Side-chain replacements in a nanobody directed at a Bacteroidota MORN repeat variant

The surface that the nanobody covers on its target, a MORN repeat variant from Bacteroidota, consists of beta strands and adjoining loops. The strands mix hydrophobic and charged side chains, while the main loop is rich in glycine and phenylalanine. Structures and changes in binding alike are computed predictions, not laboratory measurements.

Target sequence: MFTVQVIESSTGKPAYYKRVGVIFSGFFRGMTQDKYTDKDGEVHFTEDNGEGAIYVQGKKVYEGRIEGRKVIYI

Starting nanobody: EVQLVESGGGLVQPGGSLRLSCAASGFISEYYYDSWVRQAPGKGLEWVADISDSGTIKYYVDSVKGRFTISRDNAKKSLYLQMNSLRAEDTAVYYCARREFDLEENKMSPHRGQGTLVTVSS

Predicted structure:
């Protein structure tokens, strides 16, 4: 399980209703269903931790280990 | 038409090395992860190594860490597996595989080549 938080760089405030997806490394792993950020800019994923990439609004914003809490500035 | 074509398999003694190659053609997606998987005689498929489309993420099953190296050359549309310190247990048909991701349709499309045989024996 892990959390992605999206922050607007221009304001420093949480980014509401942004589409977030994750693609995992590993032959039997795949991609998450898209989820939208809440009022705190957060999405909570129930998938296992792993290596992969995080996409916000279809753009890759992070690549590496995905676990705990990832704060993404857009 | 999409294709993955493996090469470089053969017979090698324990402790030896081989380099597998995979040529990819016909793929159009920008988002994909590539893998080497293997199937030993009488066994199921075993995932061996994974590499991201950028090449910055590499992952290995514990049994091959420190002995095998996955790499890619995007200009040549090629995927490689360098296999060192080979053991009898590494004997298998090795396949390259591509998972294409469609972010708009939230969809993954798997592809696999025909395989190349690696035999590690005295």
């Amino acid at each position: 399980m892990f959390t992605v938080q999206v922050i607007e760089s221009s304001t420093g405030k949480p980014a509401y209703y942004k589409r977030v997806g994750v693609i995992f490394s590993g032959f039997f792993r795949g991609m998450t269903q898209d989820k939208y950020t809440d009022k705190d800019g957060e999405v909570h994923f129930t998938e296992d931790n792993g290596e992969g990439a995080i996409y916000v609004q279809g753009k890759k914003v992070y690549e590496g280990r995905i676990e705990g809490r990832k704060v993404i500035y857009i | 038409e999409v294709q993955l074509v493996e090469s470089g398999g053969g017979l090698v003694q324990p402790g030896g090395s081989l380099r597998l190659s995979c040529a990819a053609s016909g793929f159009i997606s920008e988002y994909y992860y590539d893998s080497w998987v293997r199937q030993a005689p009488g066994k199921g498929l075993e995932w061996v190594a994974d590499i991201s489309d950028s090449g910055t993420i590499k992952y290995y099953v514990d049994s091959v860490k420190g002995r095998f190296t996955i790499s890619r050359d995007n200009a040549k549309k090629s995927l490689y597996l360098q296999m060192n310190s080979l053991r009898a247990e590494d004997t298998a048909v090795y396949y390259c595989a591509r998972r294409e991701f469609d972010l708009e349709e939230n969809k993954m499309s798997p592809h696999r080549g025909q395989g190349t045989l690696v035999t590690v024996s005295s």

Each round applies several replacements to the parent sequence, meaning the best design so far. The first parent is the starting nanobody, which has no reliable placement on the target. Residues belong to the nanobody unless marked as the target's, and CDR1, CDR2 and CDR3 are its variable loops.

Round 1. I28T+E30D+M108Q+P110Y scores about level with the parent sequence and is not carried forward. It makes CDR1 position 28 and CDR3 position 108 more polar, shortens an acid and exchanges proline for an aromatic ring. Neither design is placed reliably enough to assign contacts.

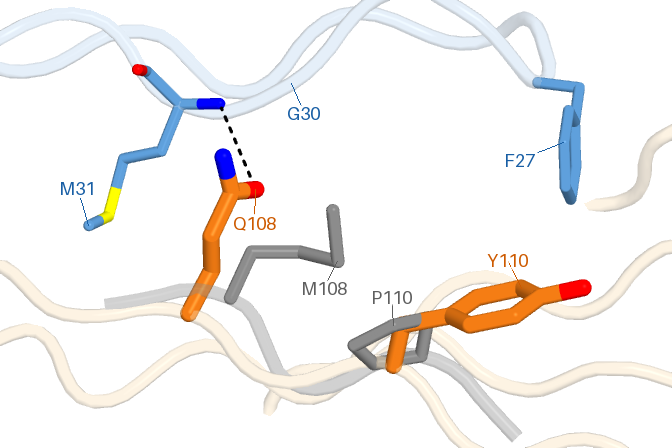
M108Q+P110Y near target F27, G30 and M31, with old side chains in gray, new ones in orange and target residues in blue. Here and below, any dashes link polar atoms that lie close in one sampled model; the description keeps to bonds found in a majority of the models.

Round 2. With Y33V+D53N+R99N+N106Q, predicted affinity decreases, and the parent sequence stays. The variant gives up a CDR1 ring, a CDR2 negative charge and a CDR3 positive charge, and lengthens a CDR3 amide. No dependable contacts are available to explain the loss.

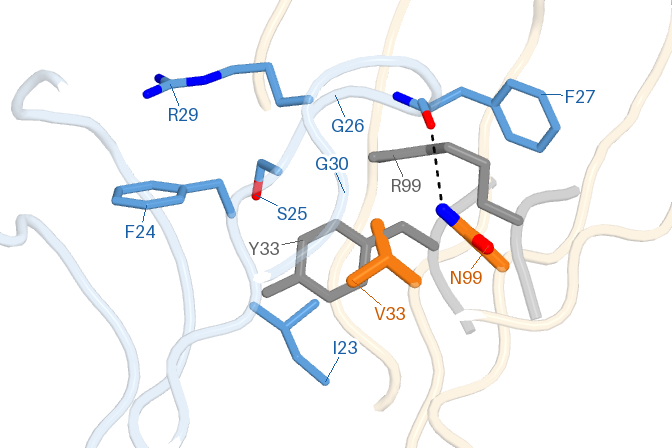
R99N+Y33V beside target I23 to F27, R29 and G30.

Round 3. S54D+A97V+D102E+L103M scores below the parent sequence and is dropped. It adds an acid to CDR2 and makes fairly conservative changes in CDR3. The binding mode remains uncertain, as does the cause of the decline.

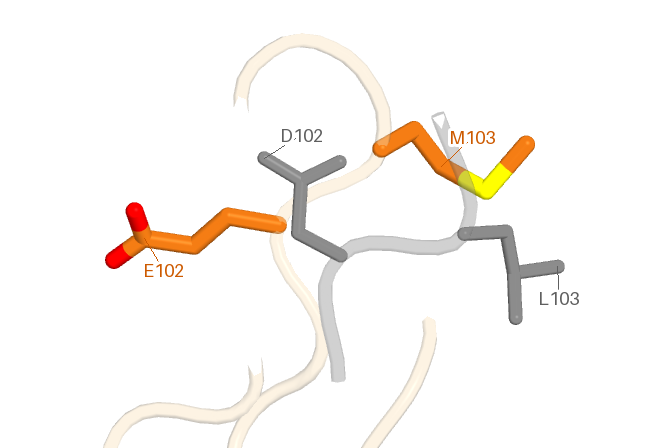
L103M+D102E, with the earlier nanobody superimposed on the variant and no target residue near enough to draw.

Round 4. S52N+D53E+N106G scores far above the parent sequence and takes its place. The complex is now well defined. In CDR2, N52 lies against target E63 and hydrogen-bonds to it, while E53 forms a salt bridge with target K60 despite the like charge of target E63 nearby. In CDR3, G106 only grazes target M31. The longer CDR2 side chains plausibly reach partners that serine and aspartate cannot, although the three contributions are not separable.

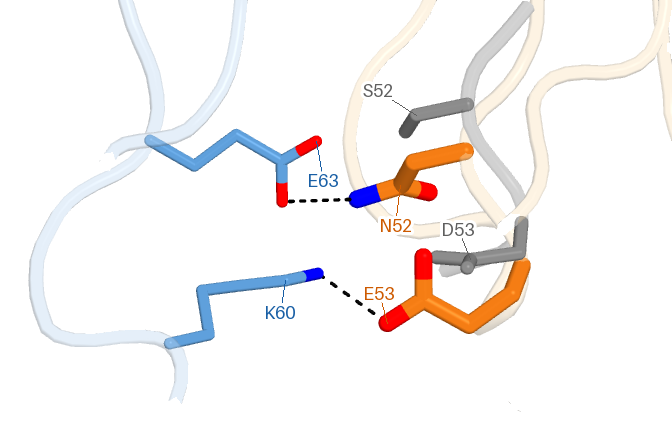
D53E+S52N with target K60 and E63.

Round 5. Predicted affinity decreases sharply with Y31R+N52F+Y59L+F101L, which is discarded. In the parent, Y31 of CDR1 rests on target Y55 and hydrogen-bonds to the backbone of target G58. Y59 of CDR2 meets target S25 and E51, and F101 of CDR3 covers target I23, G30 and M31. The variant has no settled placement, perhaps partly because F52 cannot donate a hydrogen bond to target E63.

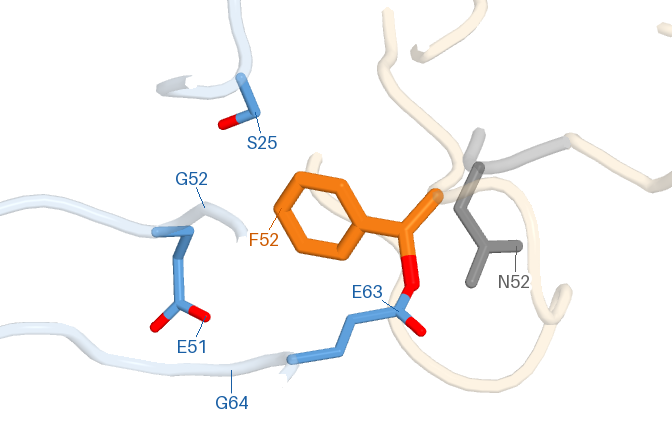
N52F among target S25, E51, G52, E63 and G64.

Round 6. Y31V+Y59H greatly increases predicted affinity and becomes the parent sequence. V31 loses the bond to target G58 and only brushes target I23 and Y55. H59 gives up packing against target S25 but gains a hydrogen bond to target E51. Elsewhere, R99 gains a bond to the backbone of target S25, and D50 loses its contact with target G26. Either the new polar contacts or reduced bulk at position 31 could account for the gain.

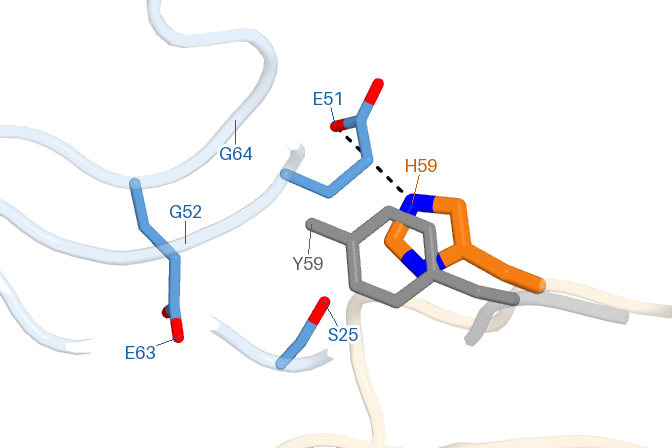
Y59H near target S25, E51 and E63.

Round 7. N52S+I57V+G106N scores far below the parent sequence and is not kept. S52 still hydrogen-bonds to target E63 but no longer packs against it, V57 touches that glutamate as I57 does, and N106 bonds to target Q33. W47 and D50 gain loop contacts, but hydrogen bonds disappear from Y33 to target E63, H59 to target E51 and R99 to target S25. This suggests a less favorable seating of the whole interface.

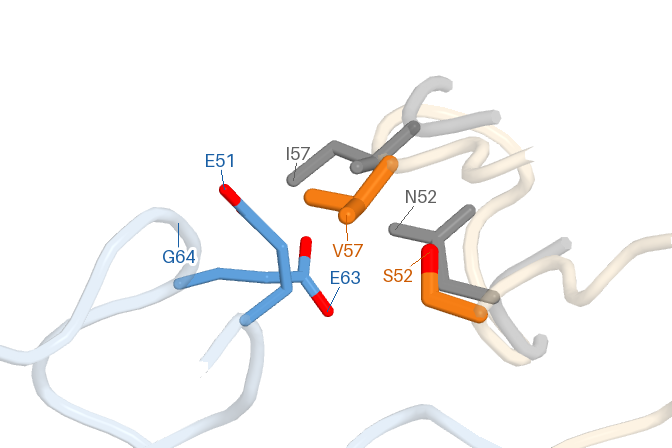
I57V+N52S beside target E51, E63 and G64.

Round 8. R99Y+L103M brings a large decrease in predicted affinity, so the parent sequence stands. In the parent's CDR3, L103 rests on target Y55, while R99 lies against target F27 and hydrogen-bonds to the backbone of target F24, S25, G26, F27 and R29. Arginine can donate to several carbonyls at once, which tyrosine cannot match. That may be why the variant lacks a defined binding mode.

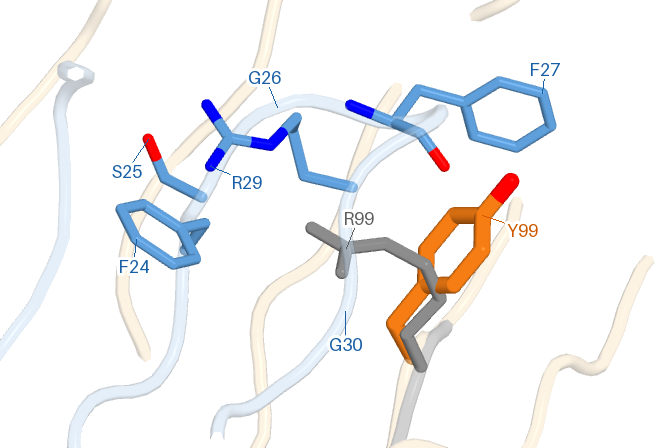
R99Y superimposed on the parent's pose, with target F24 to F27, R29 and G30.

Round 9. Y33F+I57L+F101M scores far below the parent sequence and is set aside. Y33 of CDR1 normally lies across target I23, F24 and S25 and hydrogen-bonds to target E63. Phenylalanine lacks the hydroxyl, and the other replacements reshape side chains facing target E63 and M31. Conservative as they look, together they leave no reliable pose.

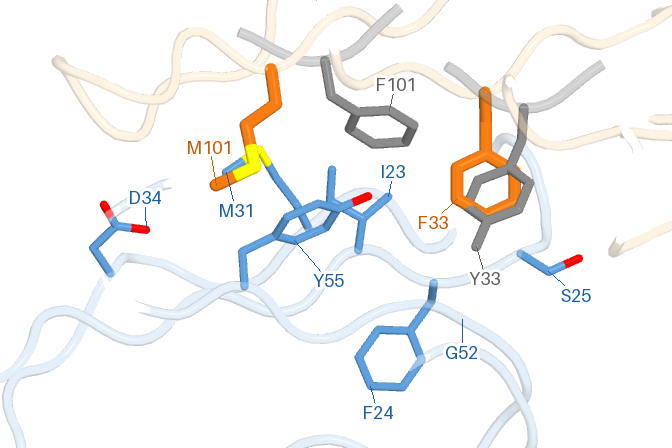
Y33F+F101M near target I23 to S25, M31 and Y55.

Round 10. With E53Q+F101W, predicted affinity decreases steeply, and the parent sequence is retained. Glutamine lacks the charge that pairs E53 with target K60, and tryptophan may be too large for the site at target I23, G30 and M31. Either could explain the variant's uncertain placement.

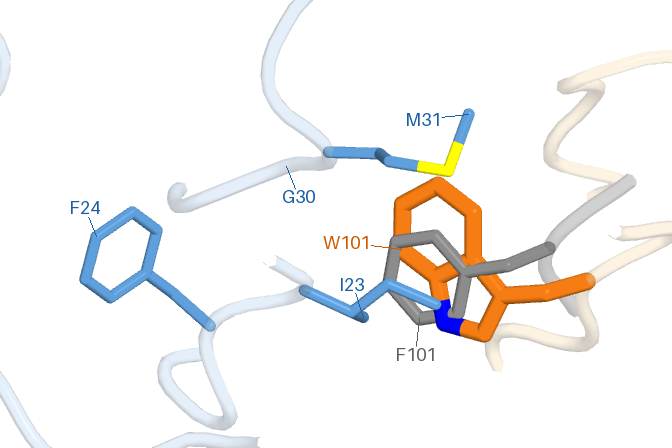
F101W with target I23, F24, G30 and M31.

Round 11. Y33W+I57T+D102L+K107I scores far below the parent sequence and is rejected. D102 and K107 only skim target M31 in the parent, whereas Y33 and I57 both engage target E63. The loss of a defined complex may therefore owe more to the latter pair, though neither is tested alone.

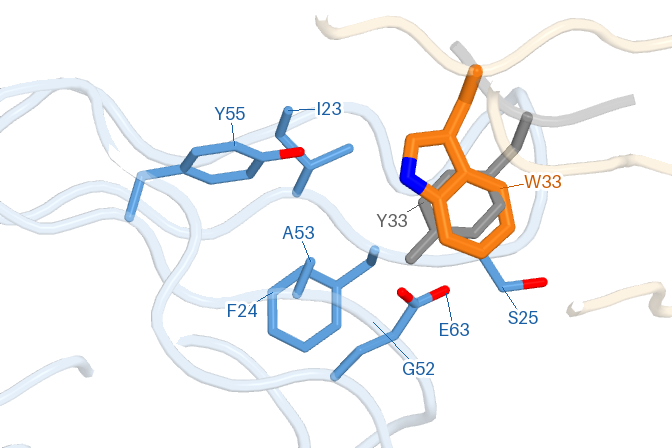
Y33W among target I23 to S25, Y55 and E63.

Round 12. A large decrease in predicted affinity follows Y33L+E53M+R99Y, leaving the parent sequence unchanged. The groups that bond to target E63, target K60 and the target's loop backbone are all removed. No dependable pose remains, consistent with these polar contacts orienting the nanobody.

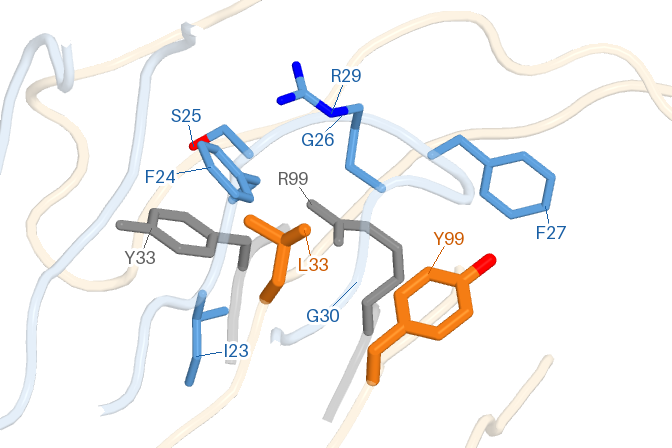
Y33L+R99Y beside target I23 to F27, R29 and G30.

Round 13. N52V+I57Y+R99S+F101V scores far below the parent sequence and is dropped. V52 has no side-chain donor for target E63, and Y57 adds bulk beside it. S99 and V101 are probably too short to span the target's loop and cover target I23 and M31, but the variant's contacts cannot be assigned.

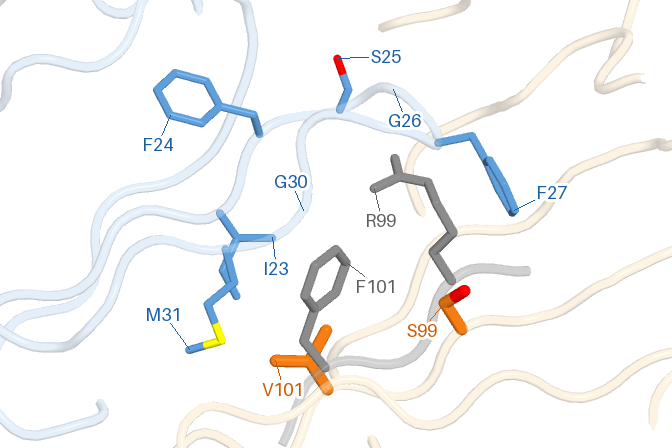
R99S+F101V near target I23 to F27, G30 and M31.

Round 14. H59Y+G106N decreases predicted affinity and is not adopted. Y59 trades the hydrogen bond to target E51 for packing against target S25, and N106 contacts and hydrogen-bonds to target D34. D50 regains its bond to the backbone of target G26, while R99 loses its bond to target S25. The gains apparently do not offset the losses.

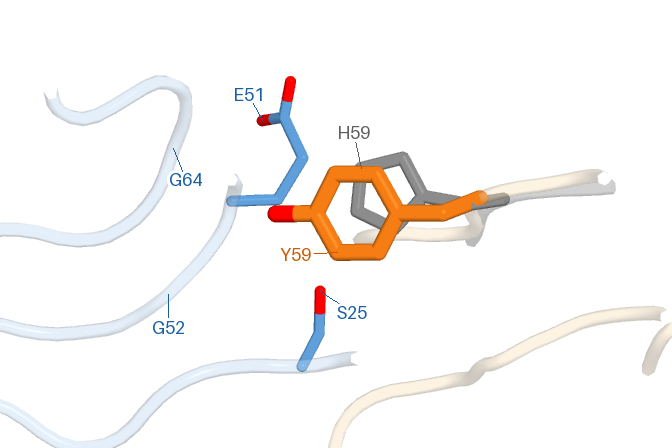
H59Y with target S25, E51, G52 and G64.

Round 15. S35E+R99Y+L103T+E104Y scores far below the parent sequence, which stays. It removes the arginine that grips the target's loop, the leucine on target Y55 and the E104 salt bridge to target R19. It also puts an acid where S35 lightly touches the hydrophobic target F27. Any of these could explain why no clear pose emerges.

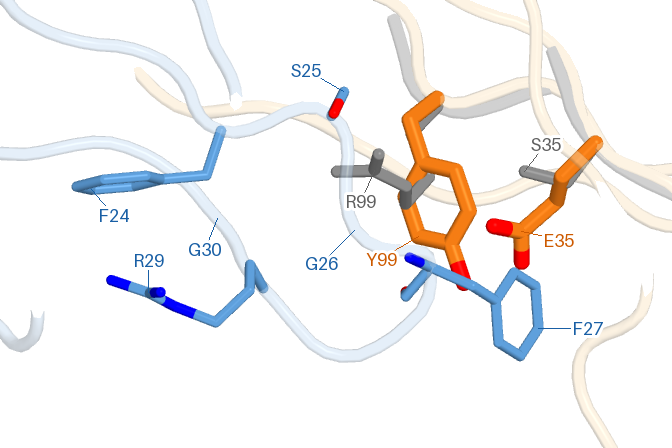
R99Y+S35E superimposed on the parent's pose, with target F24 to F27, R29 and G30.

Round 16. I57K+H59Y+G106N+P110I scores above the parent sequence and succeeds it. I110 of CDR3 packs against target F27, whereas proline has no steady contact. K57 stays against target E63, where a positive charge may help, although no salt bridge is seen. Y59 meets target S25 and E51, and N106 meets target D34. W47 gains contact with target G26 and F28, and D50 bonds to target S25 as R99 releases it. Since H59Y+G106N alone scores below the same parent, the gain traces to I57K, P110I or both.

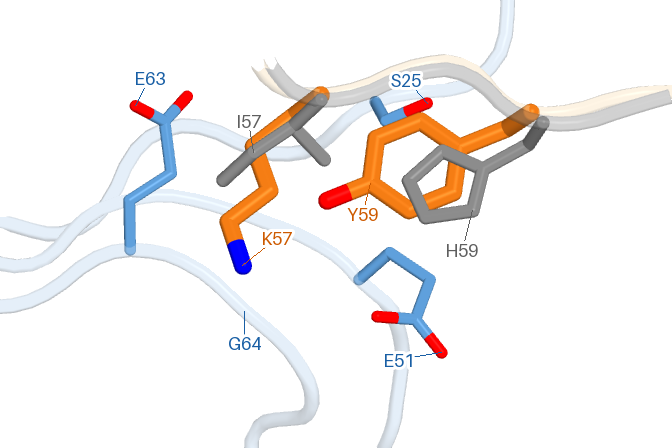
H59Y+I57K beside target S25, E51, E63 and G64.

Round 17. Predicted affinity decreases greatly with A97V+L103F, and the parent sequence is kept. V97 loses alanine's contact with target F27. L103 rests on target Y55 and G58 and makes a backbone hydrogen bond to target R19, whereas F103 spreads over target G21, V22, I23, M31, D34 and Y55. V31 gains packing against target I23, but W47, D50 and N106 lose interactions with target F28, S25 and D34, respectively. The added bulk seems to displace a better fit.

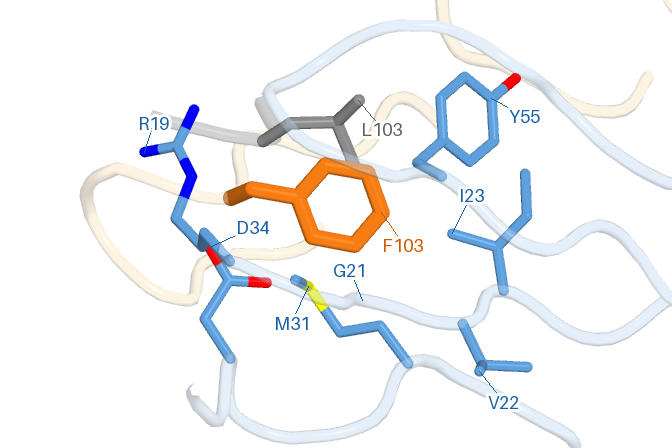
L103F among target R19, G21 to I23, M31, D34 and Y55.

Round 18. Y33F+E53I+F101V scores far below the parent sequence and is discarded. It removes the hydroxyl facing target E63, the charge facing target K60 and the ring on target I23 and M31. The combined loss probably explains the poorly defined complex.

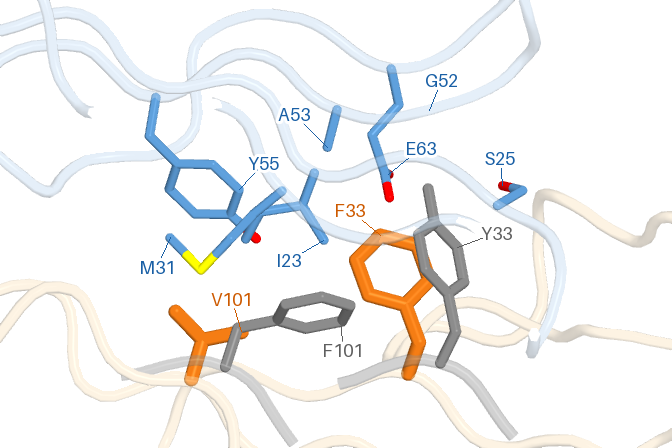
Y33F+F101V near target I23, S25, M31, Y55 and E63.

Round 19. E53P+Y59D+F101H sharply decreases predicted affinity and is not carried forward. Proline cannot pair with target K60, D59 may repel target E51, and histidine brings polarity to the hydrophobic site of F101. Without a reliable pose, these explanations remain inferences.

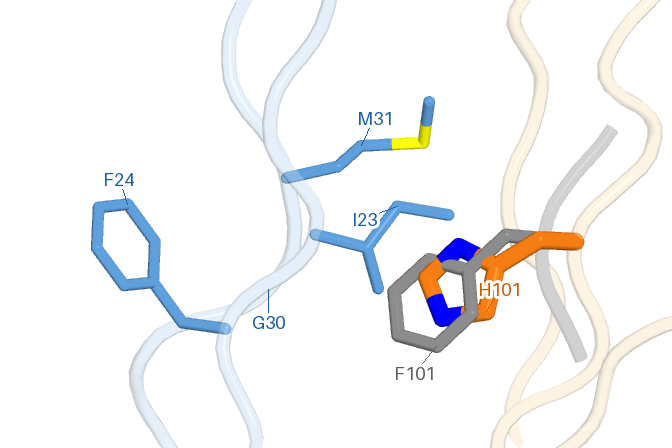
F101H with target I23, F24, G30 and M31.

The best design overall is that of round 16. It differs from the start by Y31V+S52N+D53E+I57K+P110I, scores far above it and has a confidently predicted interface.

Final sequence: EVQLVESGGGLVQPGGSLRLSCAASGFISEVYYDSWVRQAPGKGLEWVADINESGTKKYYVDSVKGRFTISRDNAKKSLYLQMNSLRAEDTAVYYCARREFDLEENKMSIHRGQGTLVTVSS

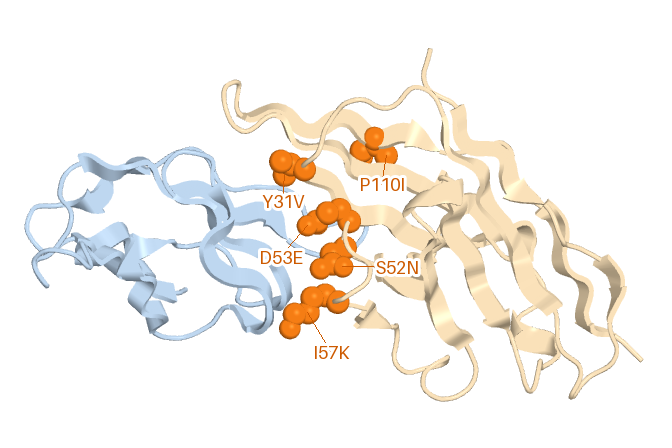
The final complex, with the target pale blue, the nanobody pale orange and side chains that differ from the start as orange spheres.

The predictions favor a binder that engages both the backbone and the rings of the target's loop. Arginine at position 99 bonds to the backbone of target F24, G26 and R29, assisted by D50 at target S25 and G26. Nonpolar V37, W47, A97 and I110 surround target F27, with framework W47 also reaching target F28. Alongside, phenylalanine at 101 covers target I23, G30 and M31, and aliphatic V31 and L103 meet target Y55.

On the charged strands, the favored arrangement has hydrogen-bond donors Y33 and N52 at target E63, K57 beside them, and glutamate at 53 opposite target K60. Position 59 accommodates histidine or tyrosine against target E51.

The predictions argue against replacing Y33, E53, R99 or F101, even with similar side chains, and against enlarging positions 97 and 103 together. Because every variant combines replacements, these preferences describe a set of contacts more firmly than any single residue.